User: What surface does this minibinder cover on its target, the BON domain-containing protein from Ancylobacter mangrovi?

Target: MSERMLQERAADALRRDGRIDASRISVAAKGGVVTLSGRVGSYAEKAIAARIVTALPGVRHVEEDLGIACRRPSPSVDHAIALRARVRLLRSPTFPGGIEVTVRNGRVTLKGCVANWHQAALAEAAVEDIRGVTGVDNLLTIGSAPANGPQPRPASRMH

Starting binder: SHPFDELDDENQDLMAMMLFSYLERNGGATYQDFMDLVARSDADELYKQFPEFDKEDIKDLLKNFKQVEKEMANQ

Modelled complex:
């Protein structure tokens, strides 16, 4: 029996067991010793993984090197929108920096200074088509704020 | 075109978080400085600089990024 066959059987046994998330477990086999490395979601999953493999035919010993970690952190929807908006604004040579982005319920607010009204419109356009954006409040100002810098003039608020 | 935009959503999230952590720690650094770092690094080097992120996640990100760069170069 090849070491590859034992490795594949151990990986399959872990994958089939619904009590554990085996997606981040790496399996190696040599001379009847199976090494489990990587991460599981809990201390209980760590113990279950070792027991599954120990019970397999052809396994003499299990070496266990599993860490405990949650699944990859996922930002909230608003935070993910903010991250993507910031990247789009940061990478454009049009905007050398200083635009603040906040997002609430898919609504993006842009604050800071840009050189002219065209740049303010380009900043809004850069973020408005990001997946999940429901609206953009463009609060950018032009140049040196007091000299010529009223806030952008959105359509009249109809409240 | 931008390689960042072609990454999987989870990897866009991770790369953006790494980018802003990098910029916070390295005053005066730019987006291009970070993209150059990612382009020239392997997973071990990135993990050493970003130990707050899971090493397997960094490996997946870098695999996705290298594949995207390869595909964009082949047009």
């Amino acid at each position: 029996m090849s070491e590859r066959m034992l490795q594949e059987r151990a990986a399959d046994a872990l994958r089939r067991d619904g009590r554990i998330d085996a997606s981040r477990i790496s399996v190696a086999a040599k001379g009847g010793v199976v090494t489990l490395s990587g991460r599981v979601g809990s201390y209980a999953e760590k113990a279950i993984a070792a027991r599954i493999v120990t019970a397999l035919p052809g396994v003499r010993h299990v070496e266990e090197d599993l860490g405990i970690a949650c699944r990859r952190p996922s930002p909230s929807v608003d935070h993910a929108i903010a991250l993507r908006a910031r990247v789009r604004l940061l990478r454009s040579p049009t905007f050398p920096g200083g635009i603040e982005v906040t997002v609430r319920n898919g609504r993006v607010t842009l604050k800071g200074c840009v050189a002219n009204w065209h740049q303010a419109a380009l900043a809004e356009a850069a973020v408005e088509d990001i997946r999940g954006v429901t609206g953009v409040d463009n609060l950018l100002t032009i140049g040196s704020a007091p000299a010529n810098g009223p806030q952008p003039r959105p359509a009249s608020r109809m409240h | 075109s931008h390689p960042f935009d072609e990454l999987d959503d989870e990897n866009q999230d991770l790369m953006a978080m790494m980018l802003f952590s990098y910029l916070e720690r390295n005053g005066g650094a730019t987006y291009q400085d970070f993209m150059d770092l990612v382009a020239r690094s392997d997973a071990d080097e990135l993990y050493k600089q970003f130990p707050e992120f899971d090493k397997e996640d960094i490996k997946d990100l870098l695999k996705n990024f290298k594949q995207v760069e390869k595909e964009m170069a082949n047009q």

Reply: It covers a target helix bearing L83, V87 and L90 among several arginines, plus loop residues including R72, P75 and R131. All structures and outcomes here are computed predictions for the interface, not measurements.

User: Binder L14 only grazes target R72. Is the binder worse after L to A at position 14?

Reply: Yes, it is predicted to bind worse. Alanine rests on target P73, but binder D9 loses its backbone hydrogen bond to target R84. Leucine may help seat the binder's first helix.

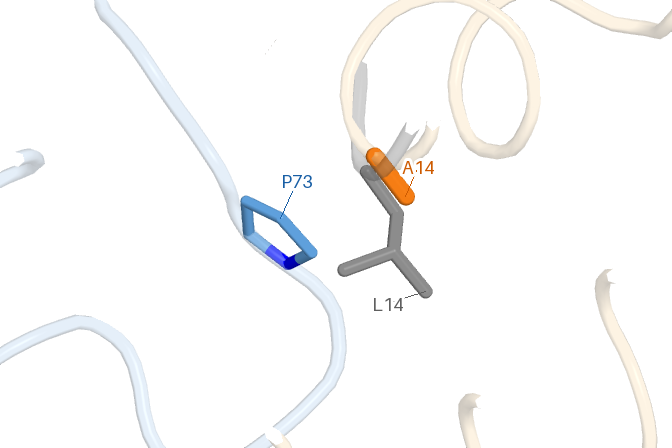
L to A at position 14 near target P73, with the old side chain gray, the new one orange and the target blue. Only one of the repeated predictions is pictured each time, with dashes for its possible hydrogen bonds; some don't hold up in repeat predictions, and the text doesn't count them.

User: Binder Y31 lies against target L90 and R91. Evaluate Y to T at position 31.

Reply: It probably underperforms the start by far. Threonine hardly reaches either residue, and binder L19 loses target L90. Despite a new salt bridge from binder D54 to target R71, the large ring seems needed to cover this patch.

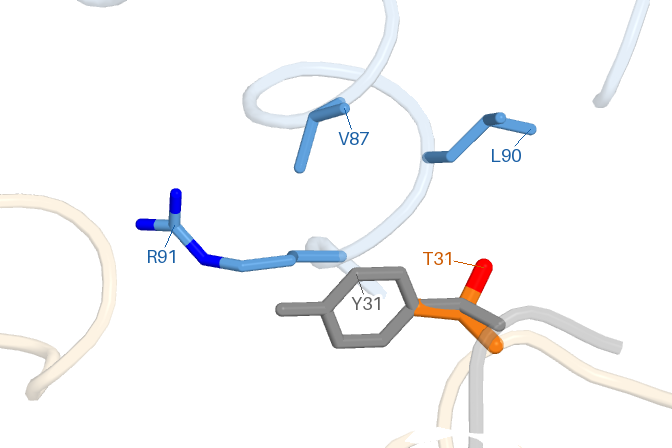
Y to T at position 31, with target V87, L90 and R91.

User: Binder D5 pairs with target R91, and binder F20 packs against target L83, R86, V87 and L90. Classify the effect on binding of D to E at position 5 with F to L at position 20.

Reply: Decreased, in the prediction. Glutamate reaches target R88 as well as R91, but leucine keeps only R86, and the binder shifts. Lost hydrophobic packing is a plausible cause, though neither edit is isolated.

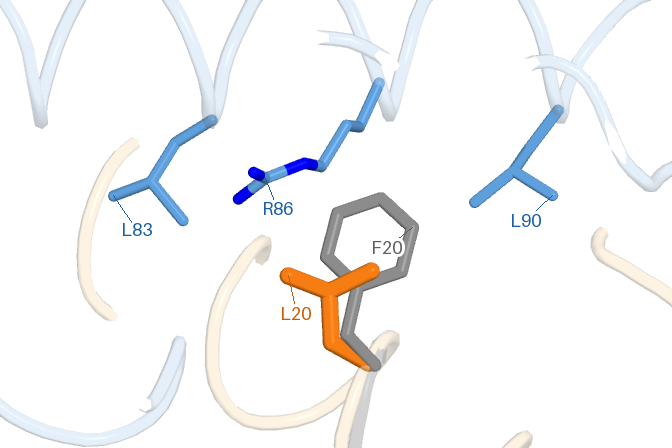
F to L at position 20, with target L83, R86 and L90.

User: Binder D57 packs against target R72 and forms a salt bridge with it. Does D to L at position 57 push affinity up or down?

Reply: Up, as modelled, making this the best design so far. Leucine still lies against R72, and binder Q12 gains packing on target R84, while binder N11 loses its hydrogen bond to R72. Nonpolar contact along the arginine may outweigh the lost charge pair.

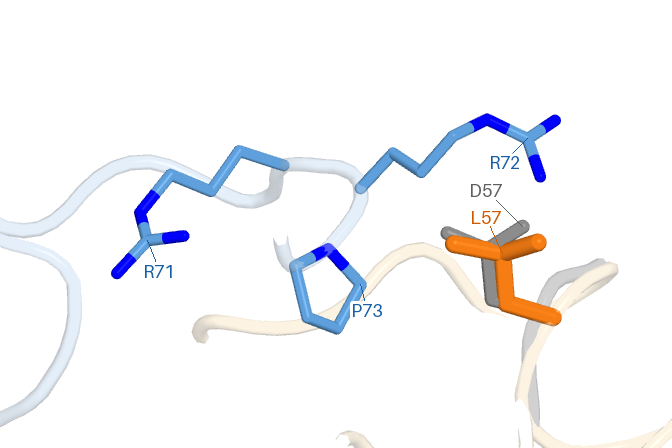
D to L at position 57, with target R71, R72 and P73.

User: In that design, binder L14 rests on target P73. Is L to W at position 14 worse?

Reply: Yes, predicted binding is far worse. Tryptophan meets target C70 and S74, the binder moves, and its D9 and Q12 lose hydrogen bonds to target R84. Since alanine also falls short, a medium-sized side chain seems to fit best.

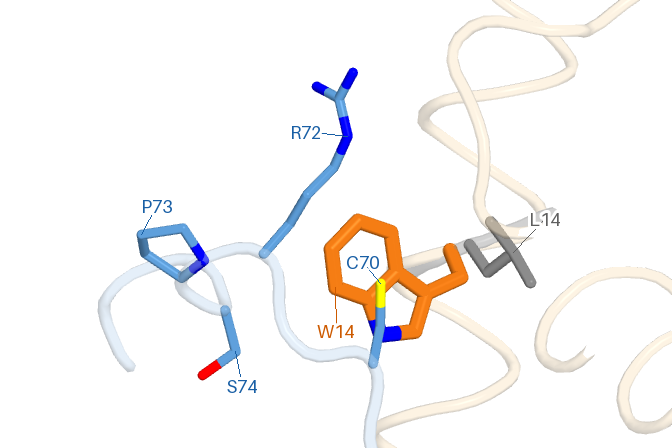
L to W at position 14, with target C70, R72, P73 and S74.

User: Binder Q12 packs on and hydrogen-bonds to target R84, while binder F20 covers target L83, R86, V87 and L90. Evaluate Q to I at position 12 with F to M at position 20.

Reply: It probably falls far below the best design so far. No reliable bound arrangement emerges, so there are no contacts to read. Losing the amide, the ring or both could be responsible.

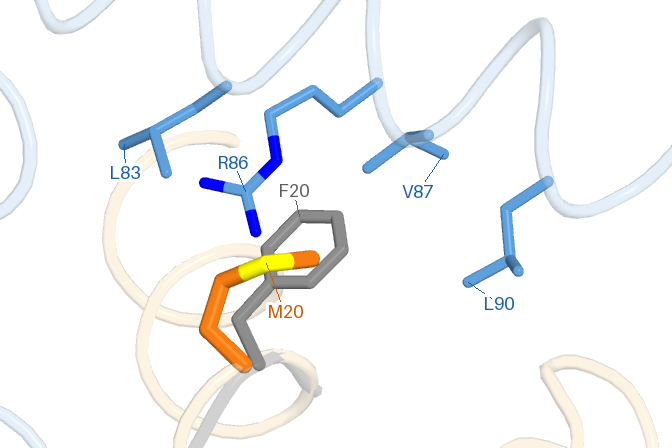
F to M at position 20, with target L83, R86, V87 and L90.

User: Binder D5 now pairs with target R88 and R91. Binder D9 pairs with target R84 and R131, and has a backbone hydrogen bond to R84. How would you classify D to E at position 5 with D to N at position 9?

Reply: Predicted binding is greatly decreased. Glutamate keeps both salt bridges, whereas asparagine retains only the backbone bond, and binder Q12 and L57 lose packing. That suggests the charge at position 9 matters, though the glutamate may share the blame.

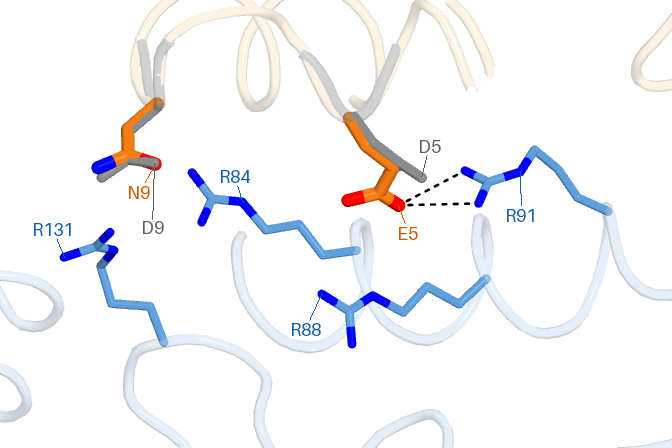
D to E at position 5 and D to N at position 9, with target R84, R88, R91 and R131.

User: Binder F53 sits against target P73. Which way does F to H at position 53 move affinity?

Reply: Sharply down, by the prediction. Histidine only brushes target R72, and the binder shifts, losing hydrogen bonds to target R84 and the contact between binder A16 and target L83. A smaller, more polar ring may brace this loop poorly.

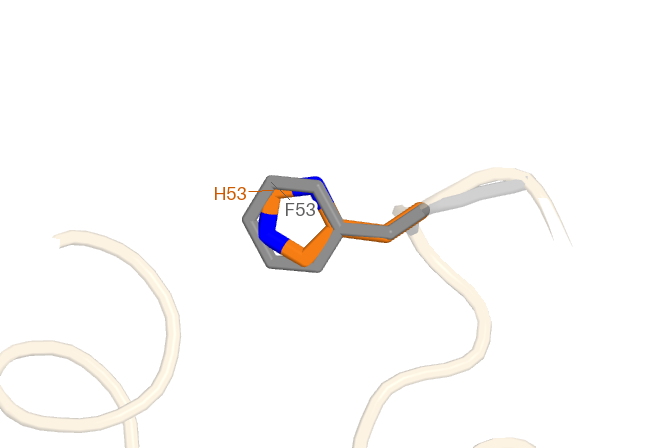
F to H at position 53, with no target residue near enough to draw.

User: Binder D13 touches target P75 and forms a salt bridge with target R84. Is the binder worse after D to T at position 13?

Reply: No, it is predicted to bind better and becomes the best design so far. Threonine packs on target A80 and the binder resettles, its D9 now lying against target R84 and R131. Binder D9 and Q12 lose hydrogen bonds to R84, but a small, uncharged side chain may allow a better fit.

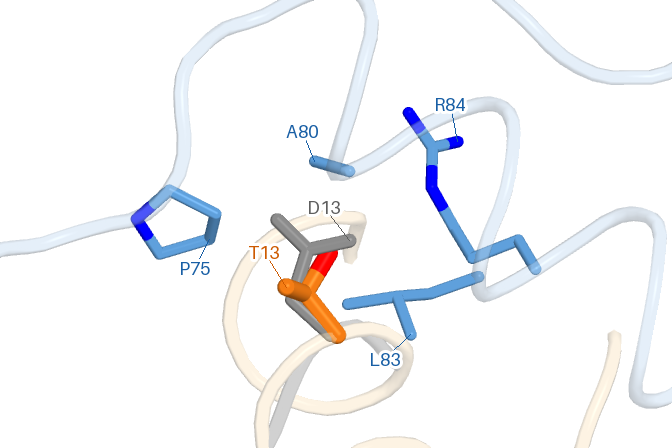
D to T at position 13, with target P75, A80, L83 and R84.

User: Binder E52 skims target C70 and R72, and binder D54 has no lasting contact. Evaluate E to I at position 52 with D to P at position 54.

Reply: It probably underperforms the best design so far. Isoleucine finds no stable partner, and proline just grazes target R71 and P73. Removing two acids near arginines could hurt, as could stiffening the binder's loop.

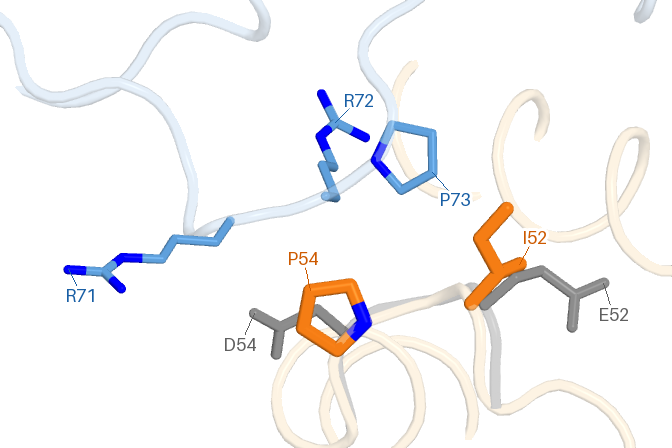
E to I at position 52 and D to P at position 54, with target R71, R72 and P73.

User: Binder F4 packs against target V87, and binder S21 has no consistent partner. Classify F to Y at position 4 with S to D at position 21.

Reply: Predicted binding is increased, so both edits join the best design so far. Tyrosine stays on V87, aspartate forms a salt bridge with target R72, and binder T13 gains a hydrogen bond to target R84. The new charge pair may help, but credit cannot be divided.

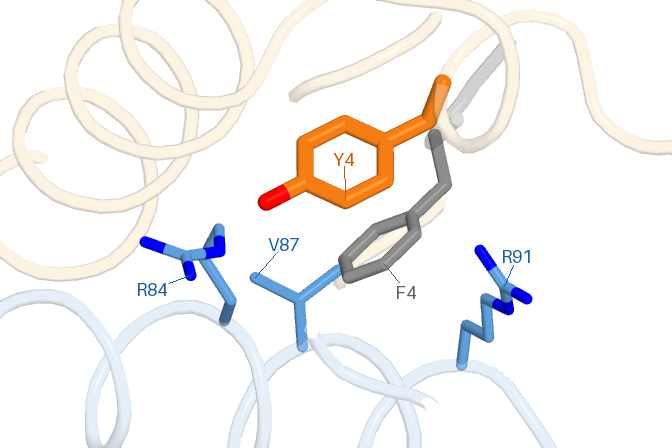
F to Y at position 4, with target R84, V87 and R91.

User: Binder K63 makes no regular target contact. Does K to E at position 63 push affinity up or down?

Reply: Neither, the prediction suggests, so lysine stays. Glutamate finds no partner either, and added negative charge away from the interface seems to offer little.

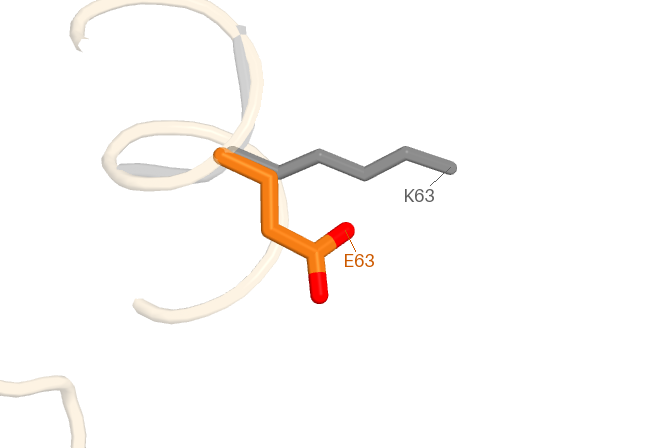
K to E at position 63, with no target residue within drawing range.

User: Binder D5 still pairs with target R88 and R91. Is D to K at position 5 worse?

Reply: Yes, it is expected to bind far worse. The complex cannot be placed with confidence, plausibly because lysine replaces attraction to two arginines with repulsion.

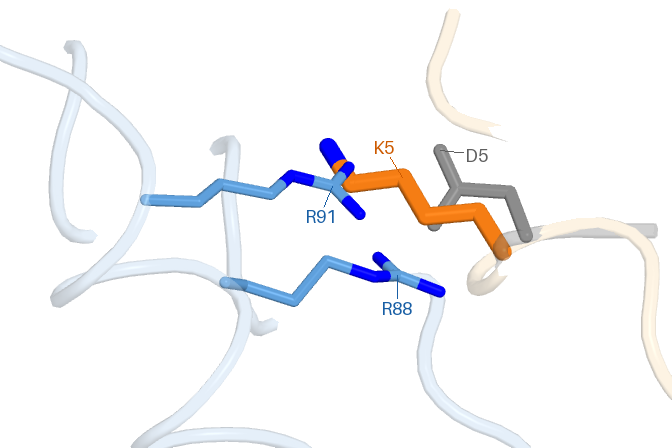
D to K at position 5, with target R88 and R91.

User: Binder F53 now lies against target R72, and binder E69 has no steady contact. Evaluate F to Y at position 53 with E to R at position 69.

Reply: It probably matches the best design so far, and neither edit is kept. Tyrosine lightly touches target C70, and arginine gains no partner. The contacts don't explain why leaving R72 costs so little.

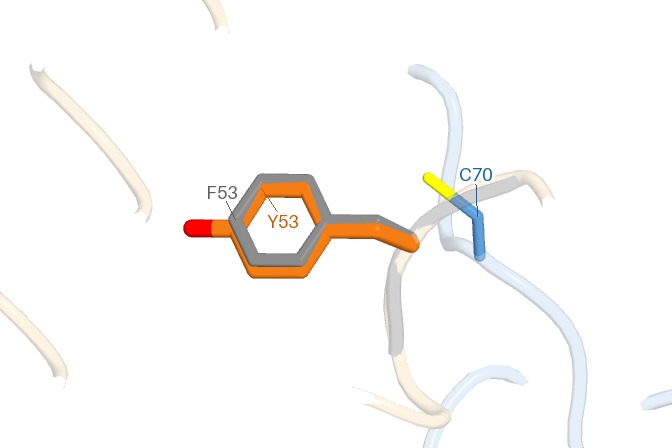
F to Y at position 53, with target C70.

User: Binder Y4 rests on target V87. Classify Y to R at position 4.

Reply: Computed binding is greatly decreased. The packing on V87 disappears, and a positive charge lands near target R91. Both probably hurt.

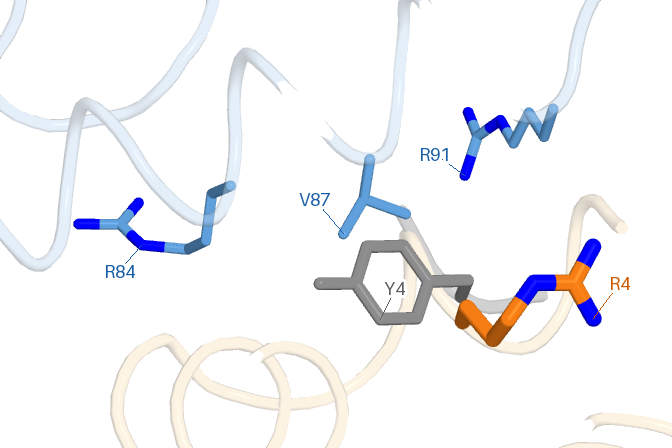
Y to R at position 4, with target R84, V87 and R91.

User: With binder F53 against target R72, does F to Y at position 53 alone push affinity up or down?

Reply: Neither direction, as modelled, so phenylalanine stays. Tyrosine packs on R72 and adds a hydrogen bond to it, with no evident gain. Either six-membered ring appears to serve, unlike histidine.

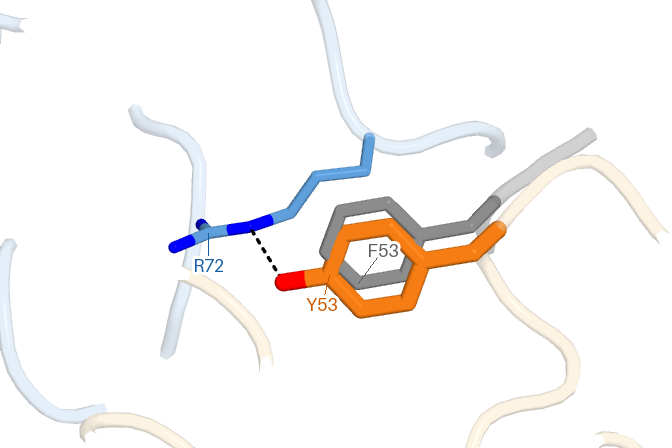
F to Y at position 53 alone, with target R72.

User: Which design is best overall, and what does this target want?

Reply: The best carries F to Y at position 4, D to T at position 13, S to D at position 21 and D to L at position 57. It is predicted to bind far better than the start, with a confidently modelled interface.

Final binder: SHPYDELDDENQTLMAMMLFDYLERNGGATYQDFMDLVARSDADELYKQFPEFDKELIKDLLKNFKQVEKEMANQ

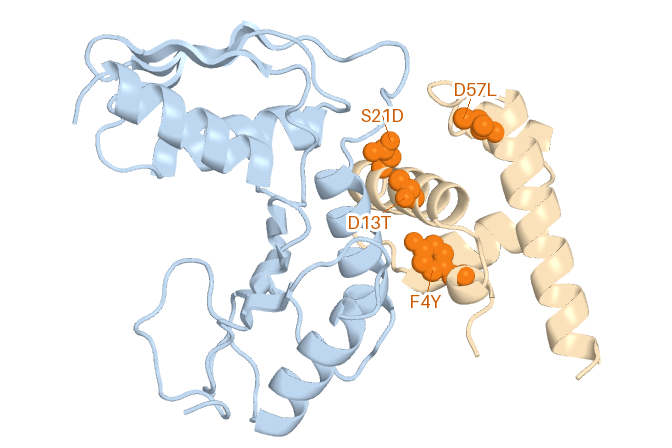
The final complex, with the target pale blue, the binder pale orange and side chains that differ from the start as orange spheres.

The predictions favor aromatic rings over the target's hydrophobic stripe: binder Y4 on V87, F20 across L83, V87 and L90, and Y31 on L90 and R91. Around them, they favor acids facing target arginines: binder D5 at R88 and R91, D9 at R131, and possibly D21 at R72. The evidence for binder positions 9, 20 and 21 comes from paired edits.

Not every salt bridge is worth keeping, since threonine at binder position 13 and leucine at 57 both outdo aspartate in the predictions. Leucine suits position 14, and phenylalanine or tyrosine suits 53. The things to avoid in the binder are positive charge at 4 or 5, smaller side chains at 31 and probably 20, very small or bulky ones at 14, and histidine at 53.